Substitutions in an antibody Fv modelled against Trypanosoma cruzi H/ACA ribonucleoprotein complex subunit 2

Target sequence: MTAEISEKAFPLAGDRLTQTILDLVQEASNAKMIKKGANEATKALNRGIADLIVLAGDTNPIEILLHLPLLCEDKNVPYVFVPSKTALGRAAQVSRNAVALAILQSENSPVSAKVQAVKLEIERLL

Starting Fv: VH: EVQLQESGPGLVKPGGSLSLSCAASGFTFSDYHMSWVRQTPERGLEWVAYIGLSGGKTYAPSTVKGRFTVSRDNAKNTLYLQMNSLTSEDTAVYYCAASYFYGPGTLHYWGQGTLVTVSS VL: DIQMTQSPASLSASVGDRVTITCRASENIRNRLAWYQQKPGKSPKLLVYNANRLHEGVPSRFSGSGSGTDFSLTISSLQPEDFATYYCQHAVFRSMTFGSGTKLEIK

Predicted structure:
């Protein structure tokens, strides 16, 4: 049973983009280019090392995440919601749900190229 | 340090064409929306072109639509403005500007400006 | 098209003064308003975005307020470097429109 997705979870990835993001998260996790958790994502943003922030739209209450969109906007880091914290947790290779994570900057990696492609898809949702 | 630097020739005759470029450094160019804005003492600031990250999403006001074409080359960190069918009304200082991903109408960084003069 | 009306067109003030300049949009623009500062011979610099949020590096003496159609920029204690022209802008990428500017001069 999936919790309802808040209308505050904007932008929300559709089904195809969600799968692309989850595959990217798993690849970034394999490459150790990921920081899991809202606190770790906040730190990555403040340190200027975050390349993309992924959030779970079924987080309840969603308000525990809402400082991250604002910080991303201030730091010019793209962010996107996926529908399921359970799916995000599996992609991040953790035993529990994941409500937020950061994919880290990397020069000339296959992960970086895929992050750029996701950024272009996110732009279309705006 | 964020830097935007416009280049291009400063003088052209009416009816002519001119290309401007803007070299960007100090930030990830492909994460920024880009714009061209011009300024004269009598008309103030006027937006003349916008281009999104994908390069296919562009907008221009009716005053220049069809005459000005904006493009970008993300591999070269460069923004371009092609200006055709120029008139004296197009004489202005032209700025390139960058916008954050979630603030595409807000001009977060500006170039130094380049004077374009259209006169016979 | 949305028109942005700034007032006053110019004002004189002394160092240490509190000044407020205003901007009115011809229709509701929610919070999609930015303020820029431009000194003679220089390009504009962003001060405030989304009506009331300071851009990085902008001194805290600057503040923006308003929503809908009526907006203001306030400088709480004027400094010598604040004498410049200030522009408001409807900050939407398909219809960017600037106000005509407010020139702030030293008295």
């Amino acid at each position: 049973m999936t919790a309802e997705i808040s209308e505050k979870a904007f932008p929300l990835a559709g089904d195809r983009l969600t799968q692309t993001i989850l595959d990217l998260v798993q690849e970034a996790s394999n490459a150790k280019m990921i920081k899991k958790g809202a606190n770790e994502a906040t730190k990555a943003l403040n340190r200027g090392i975050a390349d993309l922030i992924v959030l779970a739209g079924d987080t309840n209450p969603i308000e525990i995440l809402l400082h991250l969109p604002l910080l991303c906007e201030d730091k010019n880091v793209p962010y996107v919601f996926v529908p399921s914290k359970t799916a995000l947790g599996r992609a991040a290779q953790v035993s529990r749900n994941a409500v937020a994570l950061a994919i880290l900057q990397s020069e000339n990696s296959p992960v970086s190229a895929k992050v750029q492609a996701v950024k272009l898809e996110i732009e279309r949702l705006l | 340090e964020v830097q935007l630097q416009e280049s291009g020739p400063g003088l052209v005759k009416p009816g002519g064409s001119l290309s401007l470029s803007c070299a960007a450094s100090g930030f990830t160019f492909s994460d920024y929306h880009m714009s061209w804005v011009r300024q004269t003492p009598e008309r103030g600031l006027e937006w003349v072109a916008y281009i999104g990250l994908s390069g296919g999403k562009t907008y221009a006001p009716s005053t220049v639509k069809g005459r000005f074409t904006v493009s970008r080359d993300n591999a070269k960190n460069t923004l371009y403005l092609q200006m055709n069918s120029l008139t004296s009304e197009d004489t202005a200082v032209y700025y390139c500007a960058a916008s954050y991903f979630y603030g595409p109408g807000t001009l977060h960084y500006w170039g130094q400006g380049t004077l374009v003069t259209v006169s016979s | 098209d949305i028109q942005m009306t700034q007032s006053p067109a110019s004002l004189s003030a002394s160092v240490g003064d509190r000044v407020t300049i205003t901007c009115r949009a011809s229709e509701n623009i929610r919070n999609r308003l930015a303020w820029y500062q431009q000194k003679p011979g220089k390009s504009p610099k962003l001060l405030v975005y989304n009506a009331n949020r300071l851009h990085e590096g902008v001194p805290s003496r600057f503040s923006g307020s308003g929503s809908g159609t009526d907006f203001s920029l306030t400088i709480s204690s004027l400094q010598p470097e604040d004498f410049a022209t200030y522009y408001c802008q409807h900050a939407v990428f398909r219809s960017m429109t600037f106000g005509s500017g407010t020139k702030l001069e030293i008295k």

The site on the target comprises a helical stretch bearing E73 and D74, the adjoining loop with N76 and P78, strand residue Y79, and a helix running through Q116 to E123, followed by L126. Binder residues are labelled heavy or light and numbered sequentially along each chain; unlabelled residues belong to the target. All structures and binding effects described here come from computation rather than experiment.

In the starting design, heavy F101 and heavy Y102 of CDR-H3 lie against the surface around P78 and L126. Heavy CDR-H1 reaches N76, K119 and E123, CDR-H2 meets L120 and E123, and light Y49 and light R53 engage D74. This design is the first lead.

Heavy D31T/Y32H: predicted binding improves over the starting design. In CDR-H1, heavy D31 forms a salt bridge with K119 but also sits near the like charge of D51. Threonine gives up the bridge and removes that apparent repulsion while still resting against K119. Heavy H32 keeps the tyrosine's hydrogen bond to N76 with less packing, and the heavy S30 backbone gains a hydrogen bond to Q116. Charge relief may contribute, but neither substitution is tested alone. Both are carried forward.

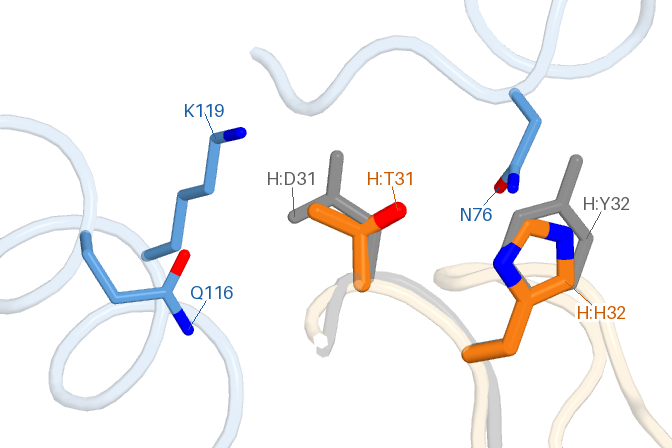
Heavy D31T/Y32H with target N76, Q116 and K119, showing old side chains in gray, new ones in orange and target residues in blue. Dashes in these pictures mark polar contacts in a single prediction; a bond that most other predictions lack is treated as absent in the text.

The thing to know about heavy Y100L is that it is predicted to leave the strength of the interaction about the same. Heavy Y100 in CDR-H3 rests against N76, whereas leucine makes no lasting contact and the Fv adopts a different pose. The ring may help set the orientation, although the contacts do not explain the unchanged outcome. The current lead stands.

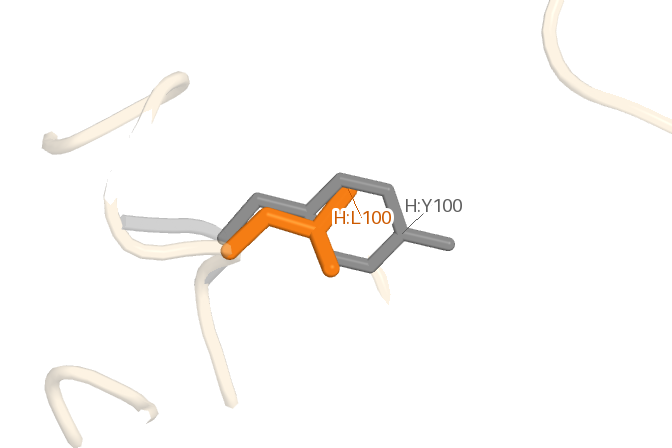
Heavy Y100L, with the old binder laid onto the new pose and no target residue near enough to draw.

The expected effect of heavy L53Y/F101D on affinity is strongly detrimental. In the current lead, heavy L53 of CDR-H2 lies against L120 and E123. Heavy F101 contacts P78, K119, I122, E123 and L126, and its backbone hydrogen-bonds to N76. The mutant cannot be placed reliably on the target. A carboxylate among nonpolar groups and beside E123 is a plausible cause, though the tyrosine may also contribute. Neither substitution is kept.

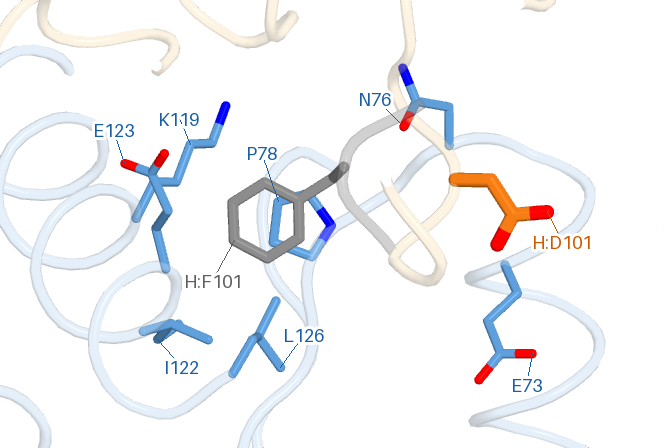
Heavy F101D laid onto the earlier pose, with target E73, N76, P78, K119, I122, E123 and L126.

If heavy Y102G is applied, modelled binding falls sharply. The tyrosine lies against E73, P78, Y79 and L126 and hydrogen-bonds to the Y79 backbone. Glycine offers neither a ring nor a hydroxyl and may also loosen CDR-H3, and no dependable pose emerges. This single substitution points to heavy Y102 as an anchor, and the tyrosine stays.

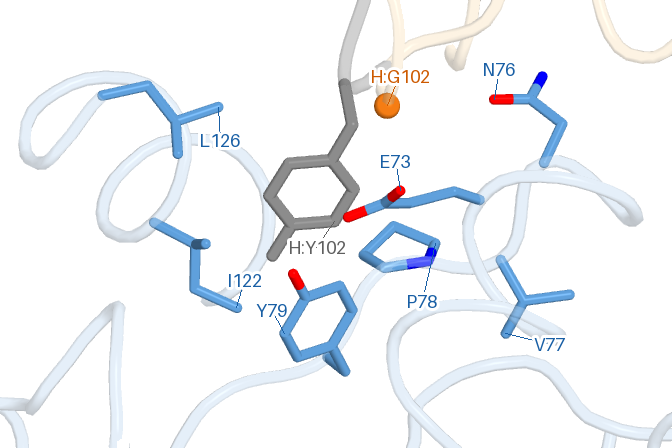
Heavy Y102G laid onto the earlier pose, with target E73, N76, V77, P78, Y79, I122 and L126.

Heavy Y100E with light Y49T yields a binder predicted to grip the target far less firmly than the current lead. The tyrosines being replaced contact N76 and, from the light framework, hydrogen-bond to D74; the mutant has no well-defined pose. Glutamate brings negative charge near E73 and D74, and threonine is probably too short to reach D74. Either could be responsible, and both are discarded.

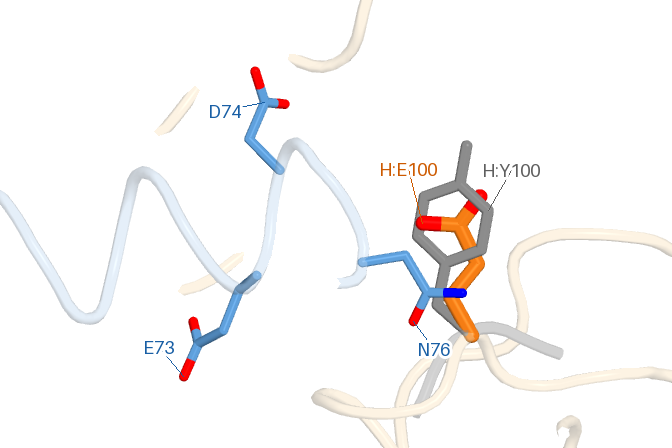
Heavy Y100E with target E73, D74 and N76.

Heavy S30Y/Y102I: computed binding deteriorates greatly versus the current lead. Heavy Y30 in CDR-H1 both hydrogen-bonds to Q116 and leans on it, where serine offers a backbone hydrogen bond. Heavy I102 still meets E73, P78 and Y79 but loses L126 and the bond to the Y79 backbone. Light N50 gains a hydrogen bond to E73, while heavy T31 leaves K119 and heavy S54 leaves L120. Nonpolar bulk may be an inadequate replacement for heavy Y102, although the substitutions cannot be separated. The lead is unchanged.

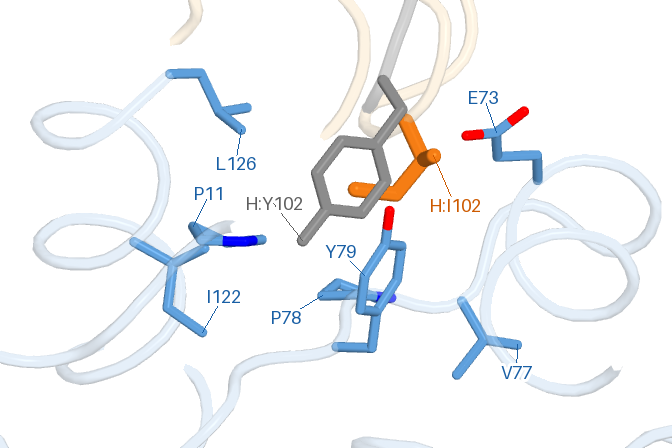
Heavy Y102I with target P11, E73, V77, P78, Y79, I122 and L126.

Heavy G103S is predicted to strengthen the interaction with the target. Neither glycine nor serine makes a persistent target contact at this CDR-H3 position. The gains appear elsewhere: heavy T31 now rests on P78 and hydrogen-bonds to K119, and heavy H33 recovers a hydrogen bond to E123 seen in the starting design. Serine restricts the backbone more than glycine, so it may act indirectly by steadying the loop. The mutant becomes the current lead.

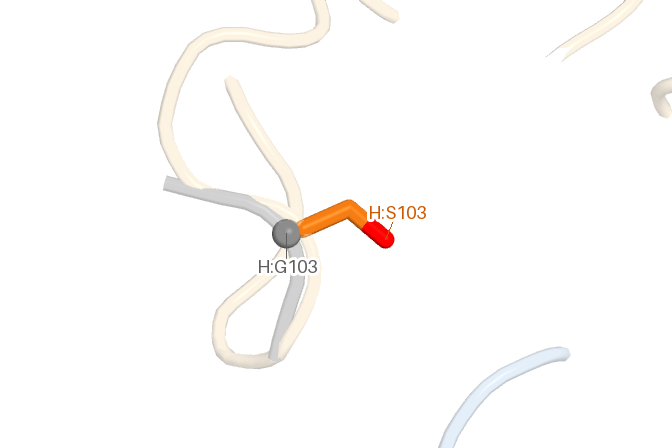
Heavy G103S, with no target residue near enough to draw.

For heavy H33F with light Y49R, no appreciable effect on affinity is expected. Phenylalanine in CDR-H1 keeps the histidine's packing against E123 but cannot hydrogen-bond to it. Arginine turns the light chain tyrosine's hydrogen bond to D74 into a salt bridge. A loss and a gain may cancel, or both may be minor. Neither substitution is adopted.

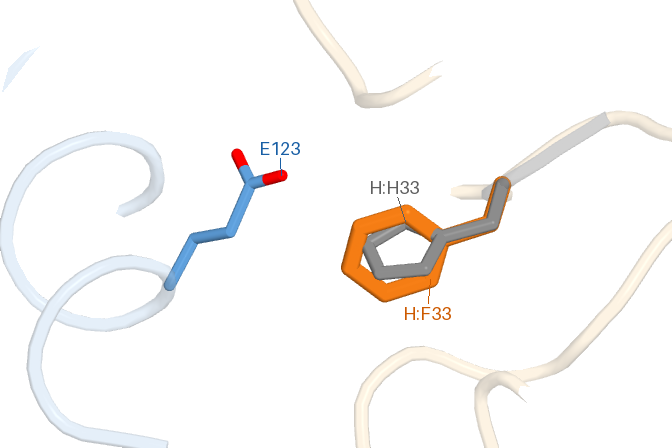
Heavy H33F with target E123.

If heavy T31Y/Y100V is applied, predicted binding goes down and the pose changes. Heavy T31 contacts P78 and hydrogen-bonds to K119, whereas tyrosine ends up against L70. Heavy V100 loses the contact with N76, as leucine does. The large ring at heavy position 31 may not fit where threonine sits, but valine could equally drive the shift. The current lead is retained.

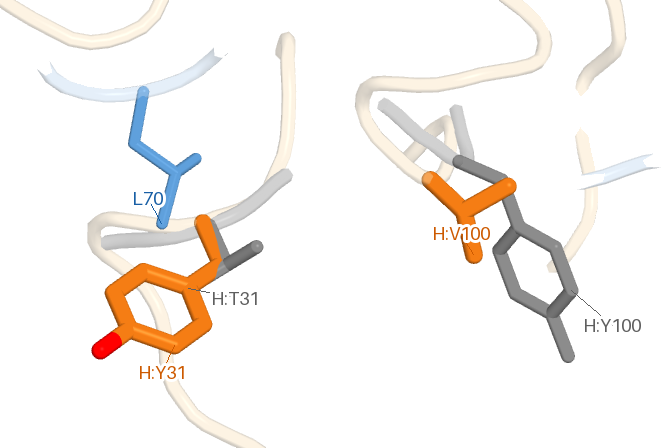
Heavy T31Y/Y100V with target L70, the old binder laid onto the new pose.

Heavy G55S with light F93V yields a binder expected to hold the target more firmly than the current lead. Neither position, in CDR-H2 and CDR-L3 respectively, has a sustained target contact before or after. The heavy T31 backbone gains a hydrogen bond to N76, and heavy S54 comes away from L120. These shifts do not clearly account for the improvement or assign it to either substitution. Both are carried forward.

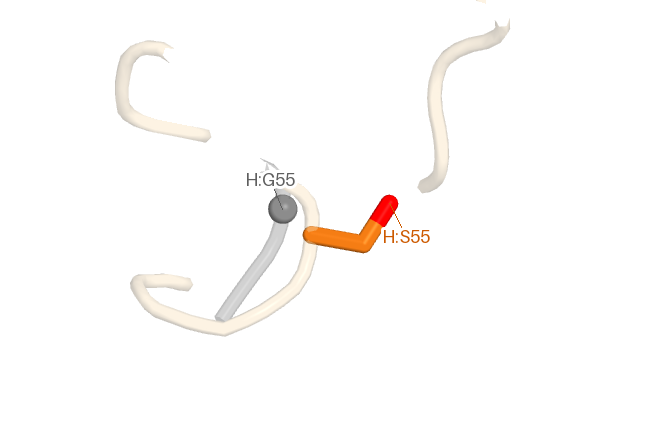
Heavy G55S, with no target residue near enough to draw.

Heavy F101E/Y102L: modelled binding deteriorates severely versus the current lead. The original rings together cover E73, P78, Y79, I122, E123 and L126, and without them no reliable pose is found. Glutamate would put charge on a largely nonpolar patch flanked by acids, and leucine has no hydroxyl to offer the Y79 backbone. The pair is rejected.

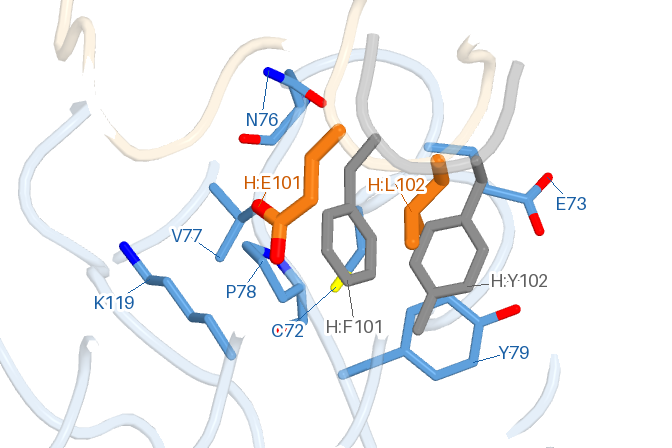
Heavy F101E/Y102L laid onto the earlier pose, with target C72, E73, N76, V77, P78, Y79 and K119.

Heavy F101N is predicted to weaken the interaction greatly. Asparagine keeps none of the phenylalanine's contacts with P78, I122, E123 and L126, the backbone hydrogen bond to N76 disappears, and the Fv sits differently. Since asparagine is neutral, unwanted charge cannot be the whole explanation for losses at this position. The lead keeps its phenylalanine.

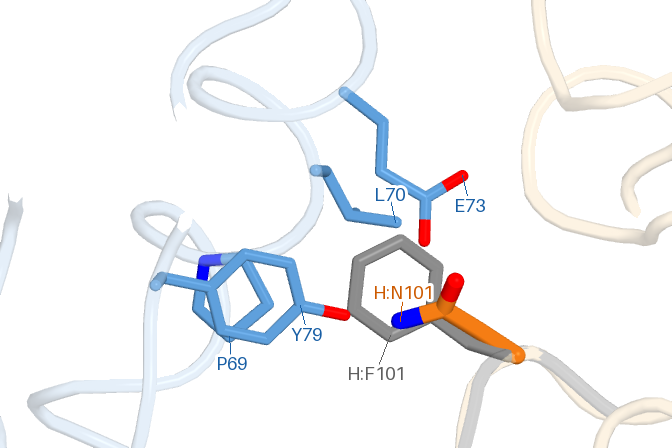
Heavy F101N with target P69, L70, E73 and Y79, the old binder laid onto the new pose.

The computed effect of heavy F101A on affinity is also strongly detrimental. Alanine is nonpolar but small; it likewise loses the packing around P78 and I122 and the bond to N76, and the pose changes. The feature missing from every replacement tried here is a large hydrophobic side chain, which probably seats the loop so that its backbone can reach N76. The lead again stands.

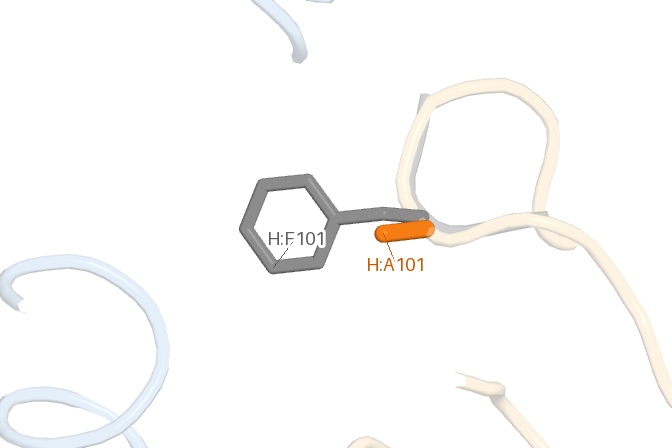
Heavy F101A, with the old binder laid onto the new pose and no target residue near enough to draw.

If heavy L53F/S99L is applied, predicted binding goes up. Heavy L53 lies against K119, L120 and E123; phenylalanine keeps these contacts and extends to Q116, although the backbone hydrogen bond to E123 is lost. Heavy position 99 in CDR-H3 makes no regular target contact as serine or leucine. Heavy F101 regains K119, and heavy H33 loses its hydrogen bond to E123. Broader coverage of the helix may outweigh these losses, but leucine could also help by shaping CDR-H3. Both substitutions are kept.

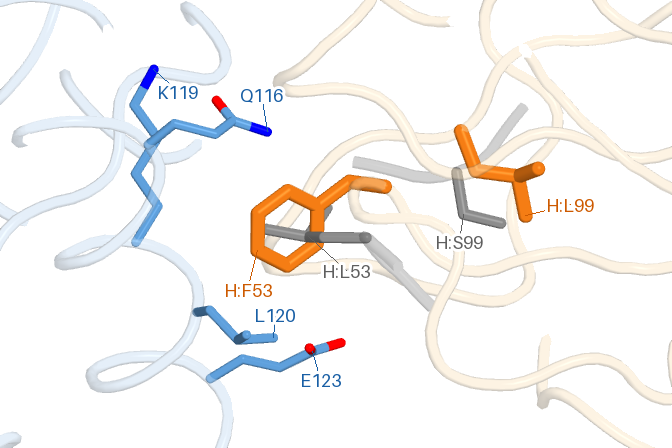
Heavy L53F/S99L with target Q116, K119, L120 and E123.

This mutant is the best design overall, with a confidently modelled interface and predicted binding far better than the start. It carries heavy D31T/Y32H/L53F/G55S/S99L/G103S and light F93V.

Final Fv: VH: EVQLQESGPGLVKPGGSLSLSCAASGFTFSTHHMSWVRQTPERGLEWVAYIGFSSGKTYAPSTVKGRFTVSRDNAKNTLYLQMNSLTSEDTAVYYCAALYFYSPGTLHYWGQGTLVTVSS VL: DIQMTQSPASLSASVGDRVTITCRASENIRNRLAWYQQKPGKSPKLLVYNANRLHEGVPSRFSGSGSGTDFSLTISSLQPEDFATYYCQHAVVRSMTFGSGTKLEIK

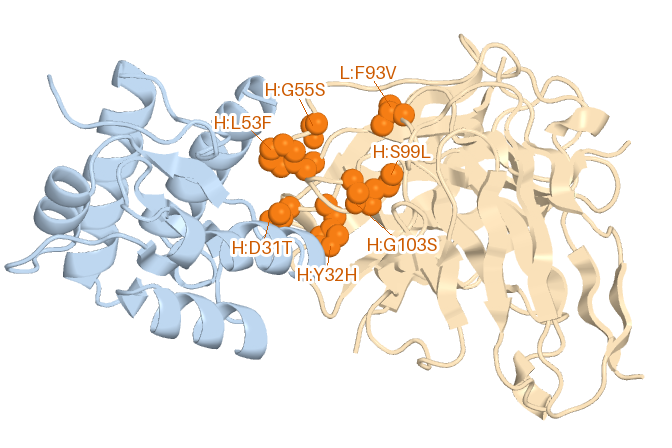
The final complex, with the target in pale blue, the binder in pale orange and side chains that differ from the start as orange spheres.

Against this target, the predictions favor an aromatic pair in CDR-H3: phenylalanine at heavy 101 against P78, K119, I122 and E123, and tyrosine at heavy 102, covering E73, P78 and L126 and hydrogen-bonding to the Y79 backbone. Around this core they favor compact polar residues at heavy 30 to 32 for Q116, K119 and N76, and a hydrophobic side chain at heavy 53 along the Q116 to E123 helix, with phenylalanine in the best design. Heavy Y100 accompanies the retained pose, though leucine is predicted to bind comparably. On the light chain, a hydrogen-bond donor or cation at light 49 and light R53 complement D74, and light E56 pairs with K75 in the final model. Positions without direct contact, notably heavy 103, also merit attention. The predictions disfavor shrinking either aromatic anchor and, on the evidence of paired substitutions only, placing acidic residues at heavy 100 or 101.